The target is a helix-turn-helix domain protein from Pseudovibrio.

Target sequence: MEDNVPTPELEPEQTQPRAILDGWMTRAELAKELGVCVDTLGRWQTMRIGPPCVRTGRRVFYRRASVIEWLKQKEIRENRISNL

Starting nanobody sequence: QVQLQESGGGLVQAGGSLRLSCAASGNISSLASMGWYRQAPGKERELVASIYRAGIKVYADSVKGRFTISRDNAKNTVYLQMNSLKPEDTAVYYCAAADPNTGRYAASPLGPPKYWGQGTQVTVSS

Predicted complex (target, then binder):
Amino acid sequence: MEDNVPTPELEPEQTQPRAILDGWMTRAELAKELGVCVDTLGRWQTMRIGPPCVRTGRRVFYRRASVIEWLKQKEIRENRISNL
Amino acid sequence: QVQLQESGGGLVQAGGSLRLSCAASGNISSLASMGWYRQAPGKERELVASIYRAGIKVYADSVKGRFTISRDNAKNTVYLQMNSLKPEDTAVYYCAAADPNTGRYAASPLGPPKYWGQGTQVTVSS
Repeated sequence: MEDNVPTPELEPEQTQPRAILDGWMTRAELAKELGVCVDTLGRWQTMRIGPPCVRTGRRVFYRRASVIEWLKQKEIRENRISNL
Repeated sequence: QVQLQESGGGLVQAGGSLRLSCAASGNISSLASMGWYRQAPGKERELVASIYRAGIKVYADSVKGRFTISRDNAKNTVYLQMNSLKPEDTAVYYCAAADPNTGRYAASPLGPPKYWGQGTQVTVSS
């Protein structure tokens, strides 16, 4: 990771173009799909425990395939830890 | 409280197909995911597939492309369509469900699987 550029929270002041790239999601879209707060994704990124993401200017994007792999690893690893 | 009931297991020849069903009842509106785990004799239980409330689907590498998880919200039922079955798919298949992980310091969106069915045997012969 390089810079610690702040990622601004989504502001509902006006309709903004959404990330419509196939296979990519904004932080807000991913939060909705996972059932977590946007701030939770920010915390996970800061702690380096969240799904991989790419910063472009002020925005953060997640590849759907990378999120799915991250979810798979969480389900596999946390089950193993619980079994200890 | 959530109760899960599996059905659809059985004996099938290699290359064949089976469809498992898991009906959920009880306080199911808060579940974050439902899915399938399996355990073969002498092995640890492993994830097969899961489907999140919003529709994200996760598959183990060993079944990707052969198995499909789906959900019928009207019946509160999750299905696992298993195609191109191999002898190594032989196991007891368990339906499982997880609550959301809502703690302040949560490190993942799901808690560990909390609710389990009794299991259904799938046997794939050569």

All structures and effects on binding described here come from computational prediction, not from laboratory measurement.

As a variant of the starting nanobody, p.Ala54Ser is predicted to be a far weaker binder. Ala54, in CDR2, rests against target Glu33, whereas the serine variant cannot be placed reliably on the target. The site may prefer a nonpolar side chain, but no new contacts are available to confirm this. The starting design remains the incumbent, the best design so far.

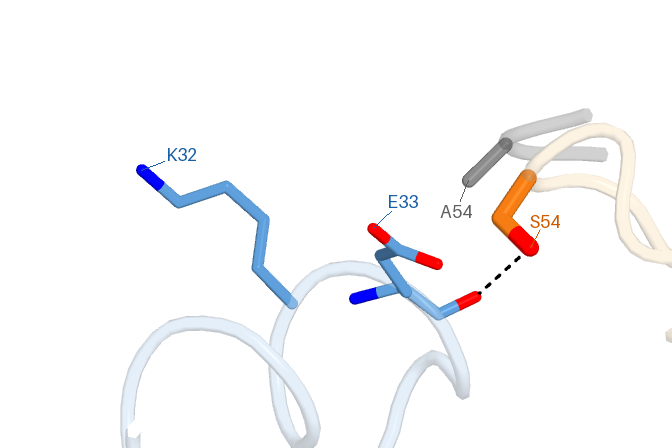
The p.Ala54Ser replacement beside target Lys32 and Glu33, with the old side chain gray, the new one orange and target residues blue. The close-ups each come from a single predicted structure, whose polar contacts are dashed; the discussion ignores those that don't recur across predictions.

After p.Ala54Leu + p.Pro113Phe, the binder is expected to gain affinity over the incumbent. Leu54 reaches target Lys32 as well as Glu33, and its backbone hydrogen-bonds to Glu33. In CDR3, Phe113 only grazes the target, as proline did. The pose shifts, bringing binder Tyr52 against target Glu33 and Leu34 and letting binder Arg53 hydrogen-bond to the backbone of target Lys32. Leucine's wider packing is a plausible cause, although neither replacement is isolated. This variant becomes the incumbent.

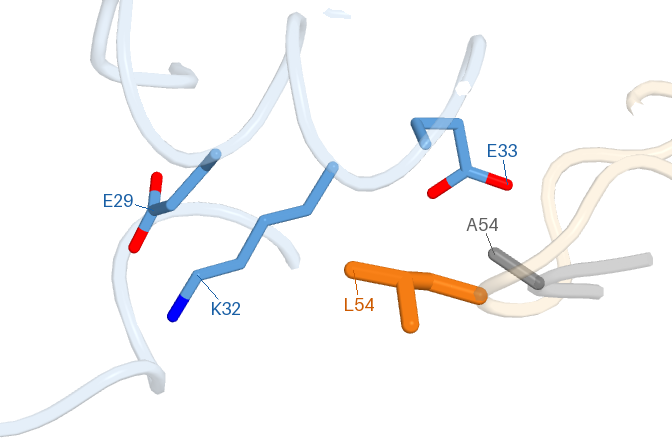
The p.Ala54Leu replacement with target Glu29, Lys32 and Glu33.

The p.Arg104Met replacement spares predicted affinity. Arg104, in CDR3, merely brushes target Arg43 and Met47, and methionine finds no lasting partner. Nearby contacts rearrange, but the positive charge appears dispensable at this margin of the interface. The incumbent is kept.

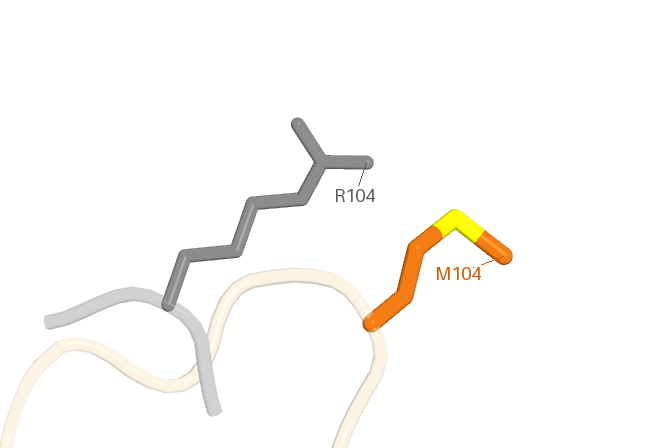
The p.Arg104Met replacement, with the old binder laid onto the new pose and no target residue near enough to draw.

When p.Tyr52Arg is introduced into the incumbent, modelled binding is greatly weakened. Tyr52, in CDR2, lies against target Glu33, Leu34 and Leu71 and hydrogen-bonds to Glu75. With arginine, no dependable complex emerges. A positive charge might seem suited to the glutamates, but a flexible, charged chain probably cannot replace a ring against the leucines.

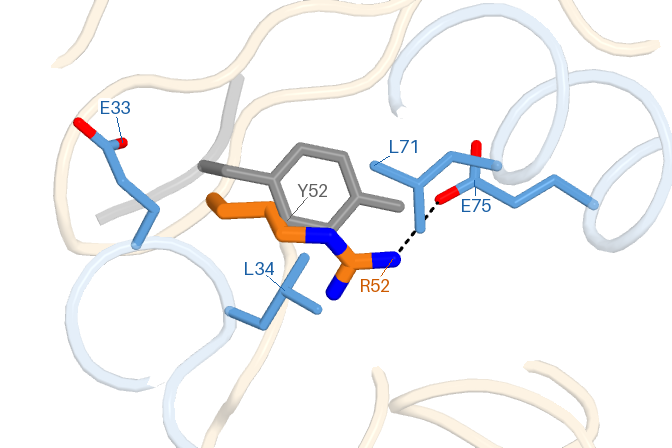
The p.Tyr52Arg replacement among target Glu33, Leu34, Leu71 and Glu75.

For p.Tyr52Leu + p.Gly103Leu, the predicted outcome is a large loss of affinity. Leucine keeps position 52 hydrophobic but lacks both the ring and the hydroxyl that bonds to target Glu75. Gly103, in CDR3, only skims target Arg43 in the incumbent. The variant's pose is too uncertain to interpret, so the lost tyrosine is a likely cause that cannot be separated from the added bulk at 103.

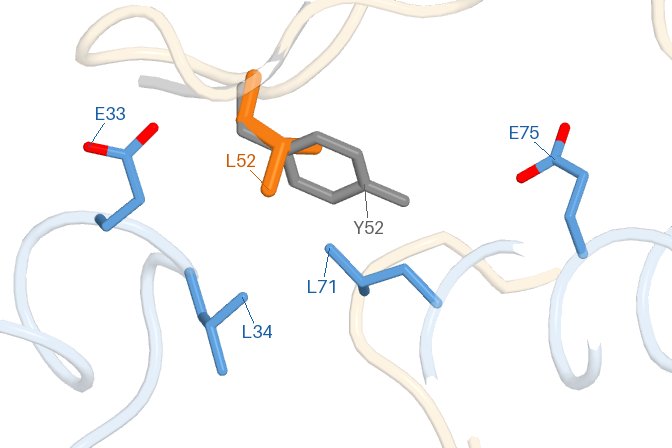
The p.Tyr52Leu replacement with target Glu33, Leu34, Leu71 and Glu75.

As a variant of the incumbent, p.Ser108Tyr is computed to be about as effective a binder. Ser108, in CDR3, sits against target Glu78, while tyrosine makes only glancing contact with target Trp44 and Lys74. The backbone of binder Phe113 gains a hydrogen bond to target Asn79, perhaps offsetting bonds lost to target Lys32 and Lys74. Serine is retained.

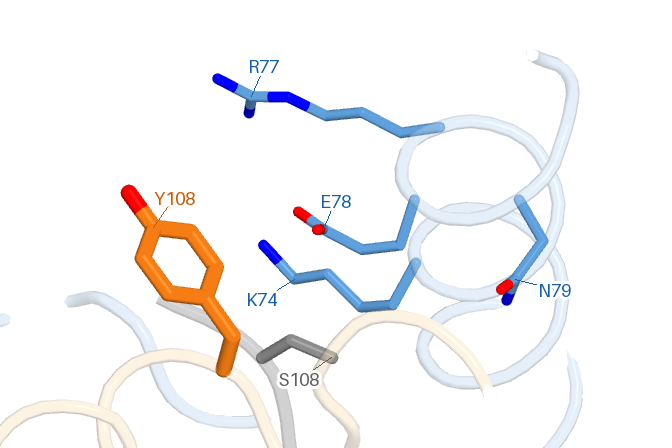
The p.Ser108Tyr replacement near target Lys74, Arg77, Glu78 and Asn79.

After p.Ser50Gly, the binder is expected to show a steep loss in affinity. Ser50, in CDR2, hydrogen-bonds to target Glu75, the carboxylate also held by binder Tyr52. Glycine has no side chain to offer, and the variant finds no trustworthy binding mode. The missing hydroxyl is a reasonable explanation, though added backbone flexibility may contribute.

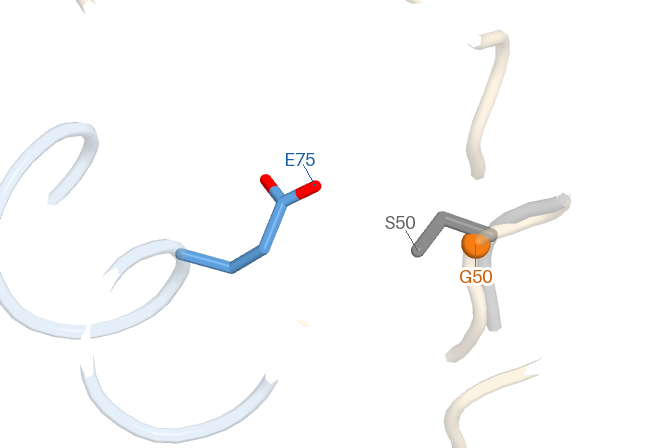
The p.Ser50Gly replacement opposite target Glu75.

The p.Tyr52Phe + p.Val58Leu pair severely compromises predicted affinity. Phe52 preserves the ring's packing against target Glu33, Leu34 and Leu71 but cannot hydrogen-bond to Glu75, and binder Ser50 loses its bond to that glutamate too. Also in CDR2, Leu58 keeps valine's contact with target Leu71 while exchanging Lys72 for Ile68. The loss despite retained ring packing suggests that target Glu75 needs its hydroxyl partners, although Leu58 may share the responsibility.

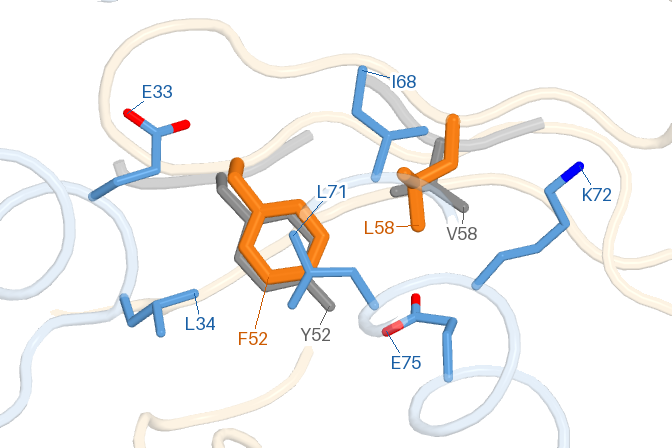
The p.Tyr52Phe + p.Val58Leu replacements with target Glu33, Leu34, Ile68, Leu71, Lys72 and Glu75.

When p.Tyr52Lys + p.Tyr59Leu is introduced, binding is predicted to be much weaker. Tyr59, in CDR2, has only a marginal contact with target Lys72, whereas Tyr52 supplies both packing and a hydrogen bond. The variant yields no credible arrangement with the target. Lysine, like arginine, is probably a poor substitute for the ring, but its effect is not isolated.

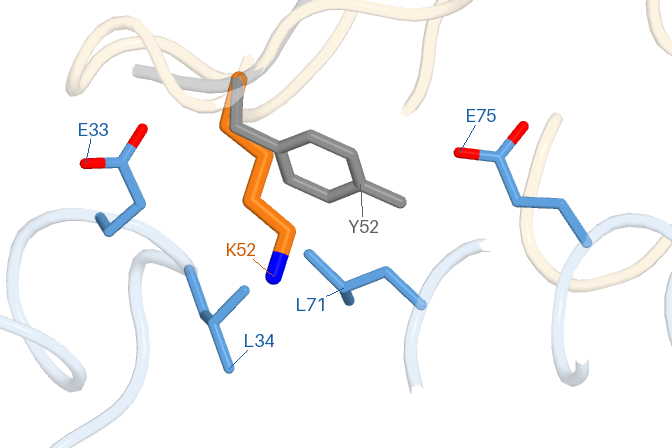
The p.Tyr52Lys replacement, laid onto the earlier design's pose, with target Glu33, Leu34, Leu71 and Glu75.

For p.Arg53Phe + p.Ser108Asn, the computed outcome is a large loss of affinity. In CDR2, Phe53 still touches target Glu33 and packs against Lys32, but gives up arginine's hydrogen bond to the Lys32 backbone and its packing on target Leu34 and Gly35. Asn108 scarcely meets target Glu78, and binder Pro100 and Pro109 part from target Gly35 and Leu71, respectively. Contacts thin in both loops, so neither replacement can be singled out.

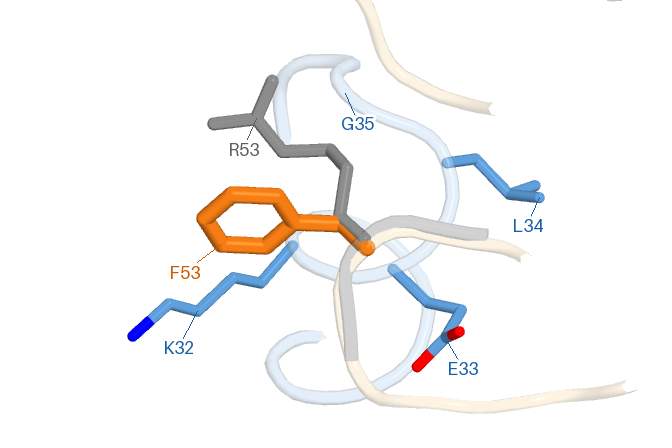
The p.Arg53Phe replacement alongside target Lys32, Glu33, Leu34 and Gly35.

As a variant of the incumbent, p.Phe113Ile is predicted to be a stronger binder. Where phenylalanine only grazes target Glu75 and Asn79, isoleucine packs against target Arg80 and forms a backbone-to-backbone hydrogen bond with it. Binder Leu110 gains contact with target Leu71 and Lys74, and binder Pro109 trades target Leu71 for Ile49, while binder Ala107 loses its backbone bond to target Lys74. The smaller, beta-branched side chain may favor an extended backbone suited to pairing with the target loop. This variant becomes the incumbent, carrying Leu54 and Ile113.

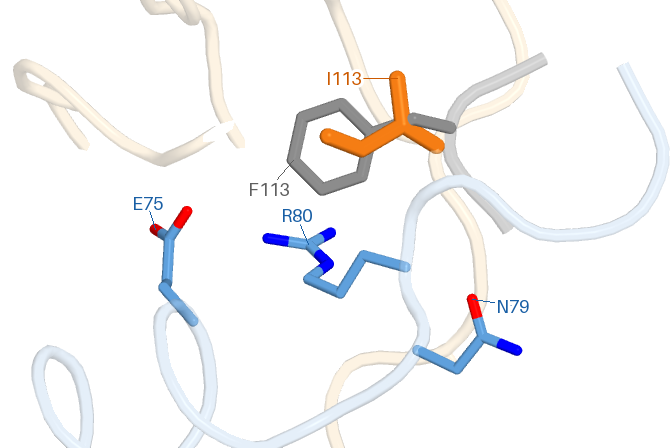
The p.Phe113Ile replacement with target Glu75, Asn79 and Arg80.

After p.Ser108Leu, the binder is expected to lose much of its affinity. In the new incumbent, Ser108 hydrogen-bonds to target Glu78, and leucine can only lay nonpolar surface against that charged residue. Losing the bond is the likely cost. The earlier tolerance of tyrosine fits this reading, since in that background serine had no such bond to lose.

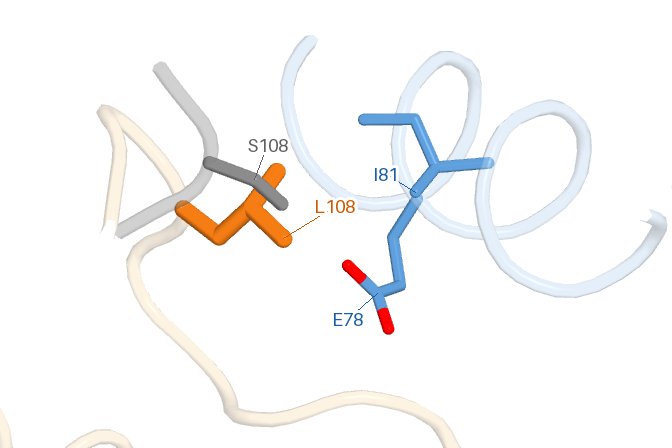
The p.Ser108Leu replacement near target Glu78 and Ile81.

The p.Leu54Glu replacement sharply compromises modelled affinity. Glutamate keeps none of leucine's steady contacts with target Lys32 and Glu33. The pose shifts, drawing binder Tyr52 off target Glu33 and Leu34 and breaking the bond from binder Arg53 to target Lys32. Repulsion by target Glu33 may contribute, and together with the serine result this suggests that position 54 should be nonpolar.

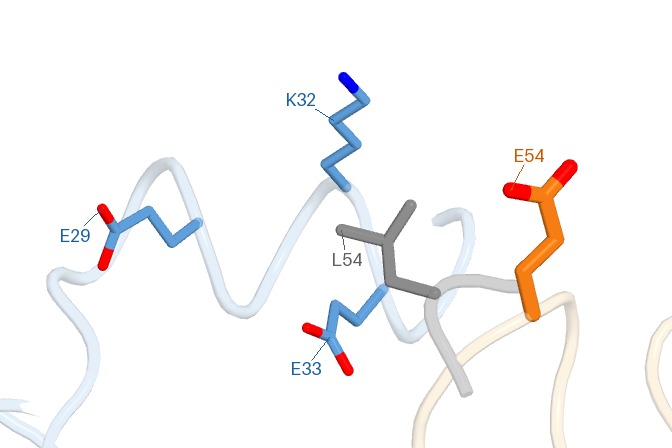
The p.Leu54Glu replacement beside target Glu29, Lys32 and Glu33.

When p.Ser33Glu + p.Ser108Asn is introduced, predicted binding is greatly weakened. Binder Ser33, in CDR1, hardly reaches target Arg80. The new glutamate forms a salt bridge with that arginine but also brings negative charge close to target Glu75. The pose shifts, binder Ser50 loses its bond to target Glu75, and Asn108 does not keep serine's bond to target Glu78. Either replacement could be responsible, and the salt bridge evidently does not compensate.

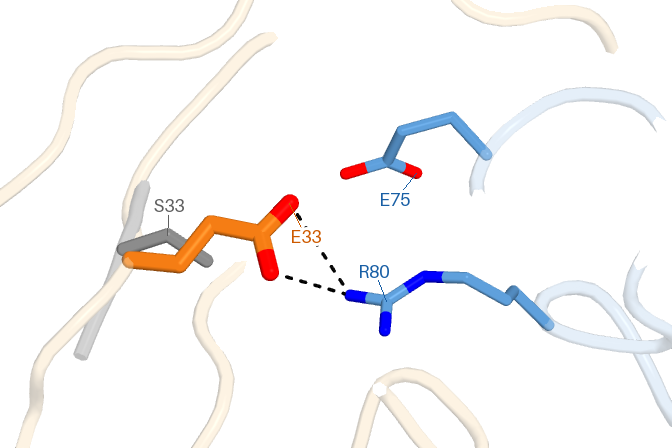
The p.Ser33Glu replacement with target Glu75 and Arg80.

For p.Ser33Gly + p.Leu110Met, the predicted outcome is a loss of affinity. Glycine gives up only a faint contact with target Arg80. In CDR3, Leu110 nestles among target Leu71, Lys74, Glu75 and Arg80, of which methionine retains just Glu75. Branched leucine may fill this site better, though the replacements are not separated. Gains elsewhere, including a salt bridge from binder Glu44 to target Arg80, appear insufficient.

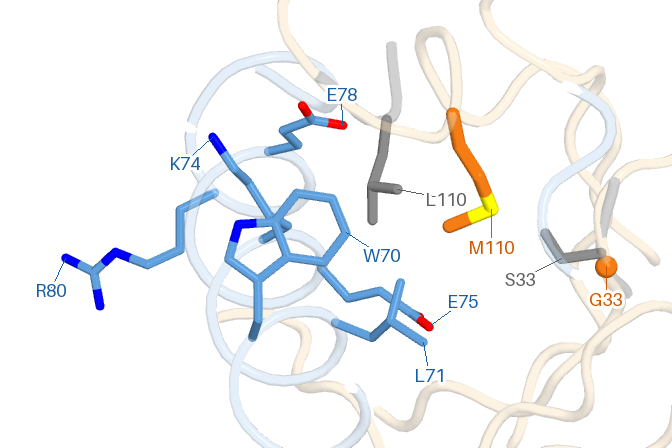
The p.Ser33Gly + p.Leu110Met replacements with target Trp70, Leu71, Lys74, Glu75, Glu78 and Arg80.

As a variant of the incumbent, p.Tyr52His + p.Ser108Pro is computed to be a far weaker binder. The pair removes the hydroxyls that bond to target Glu75 and Glu78, and no reliable pose remains. Histidine may be too short to stand in for tyrosine, and proline may distort CDR3, but their shares are unknown.

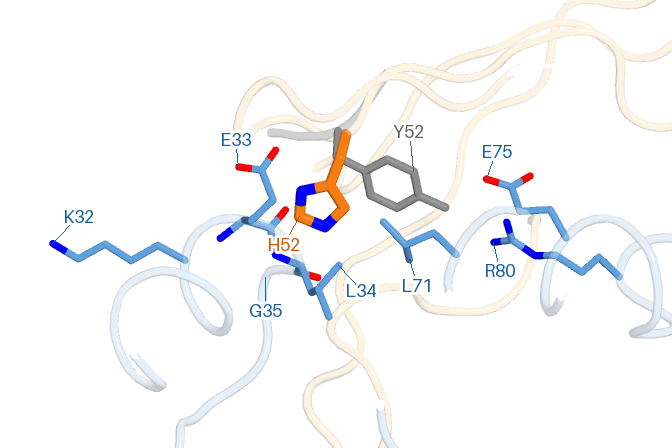
The p.Tyr52His replacement, laid onto the earlier design's pose, with target residues including Glu33, Leu34, Leu71 and Glu75.

After p.Gly103Gln, the binder is expected to show near parity in affinity with the incumbent. Gly103 only skims target Arg43, and glutamine makes no persistent contact. Framework Tyr37 of the binder gains a hydrogen bond to target Asn79 without evident benefit. Position 103 appears peripheral, and the replacement is not carried forward.

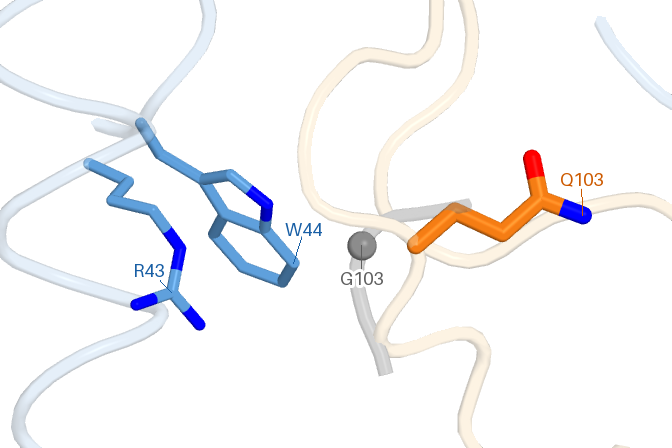
The p.Gly103Gln replacement near target Arg43 and Trp44.

The p.Ser50Tyr replacement severely compromises predicted affinity. Tyrosine leans against target Glu75 instead of hydrogen-bonding to it, and binder Arg53 loses its bond to the backbone of target Lys32. Taken with the glycine result, this suggests that position 50 needs a hydroxyl at serine's short reach.

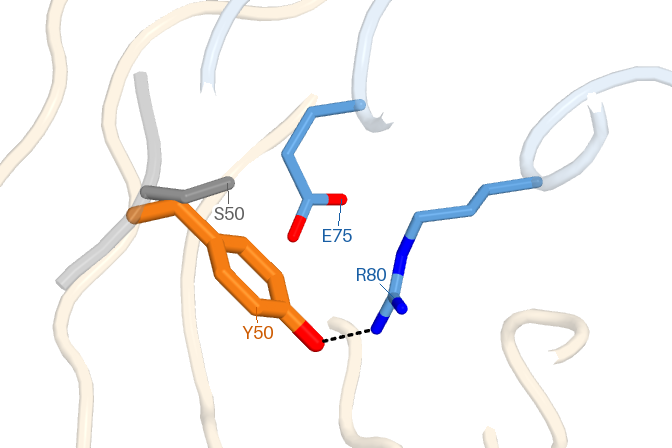
The p.Ser50Tyr replacement with target Glu75 and Arg80.

The best design overall is the incumbent established by p.Phe113Ile. It differs from the start by p.Ala54Leu + p.Pro113Ile and is predicted to bind far better, with a confidently modelled interface.

Final sequence: QVQLQESGGGLVQAGGSLRLSCAASGNISSLASMGWYRQAPGKERELVASIYRLGIKVYADSVKGRFTISRDNAKNTVYLQMNSLKPEDTAVYYCAAADPNTGRYAASPLGPIKYWGQGTQVTVSS

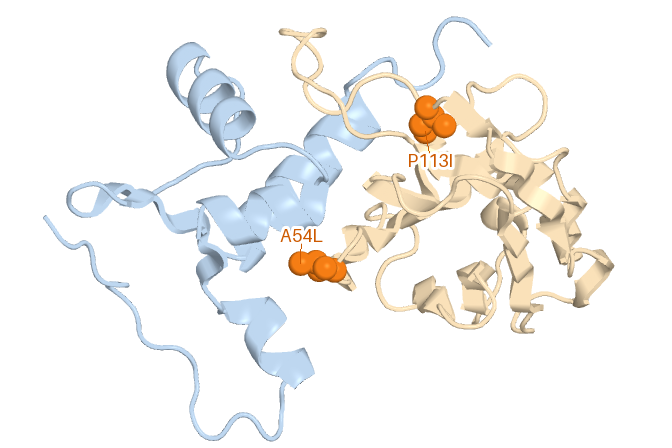
The final complex, with the target pale blue, the binder pale orange and the side chains that differ from the start as orange spheres.

The predictions favor a binder that surrounds target Glu75 with hydroxyl groups, here from Ser50, Tyr52 and framework Tyr37, with the Tyr52 ring also covering target Leu34 and Leu71. In CDR2 they favor a nonpolar leucine at 54 against target Lys32 and Glu33, next to a retained Arg53. In CDR3 they favor serine at 108 for target Glu78, isoleucine at 113 for target Arg80, and nonpolar packing by Pro109 and Leu110 along the target helix bearing Leu71 and Lys74. Support for binder Arg53 and Leu110 comes only from paired replacements, and that for Tyr37 and Pro109 only from contacts. Binder positions 103 and 104 tolerate glutamine and methionine, respectively, without predicted gain. The predictions disfavor replacing Tyr52, shrinking or enlarging Ser50, putting a polar or acidic residue at 54, and trading the hydrogen bond at 108 for nonpolar bulk.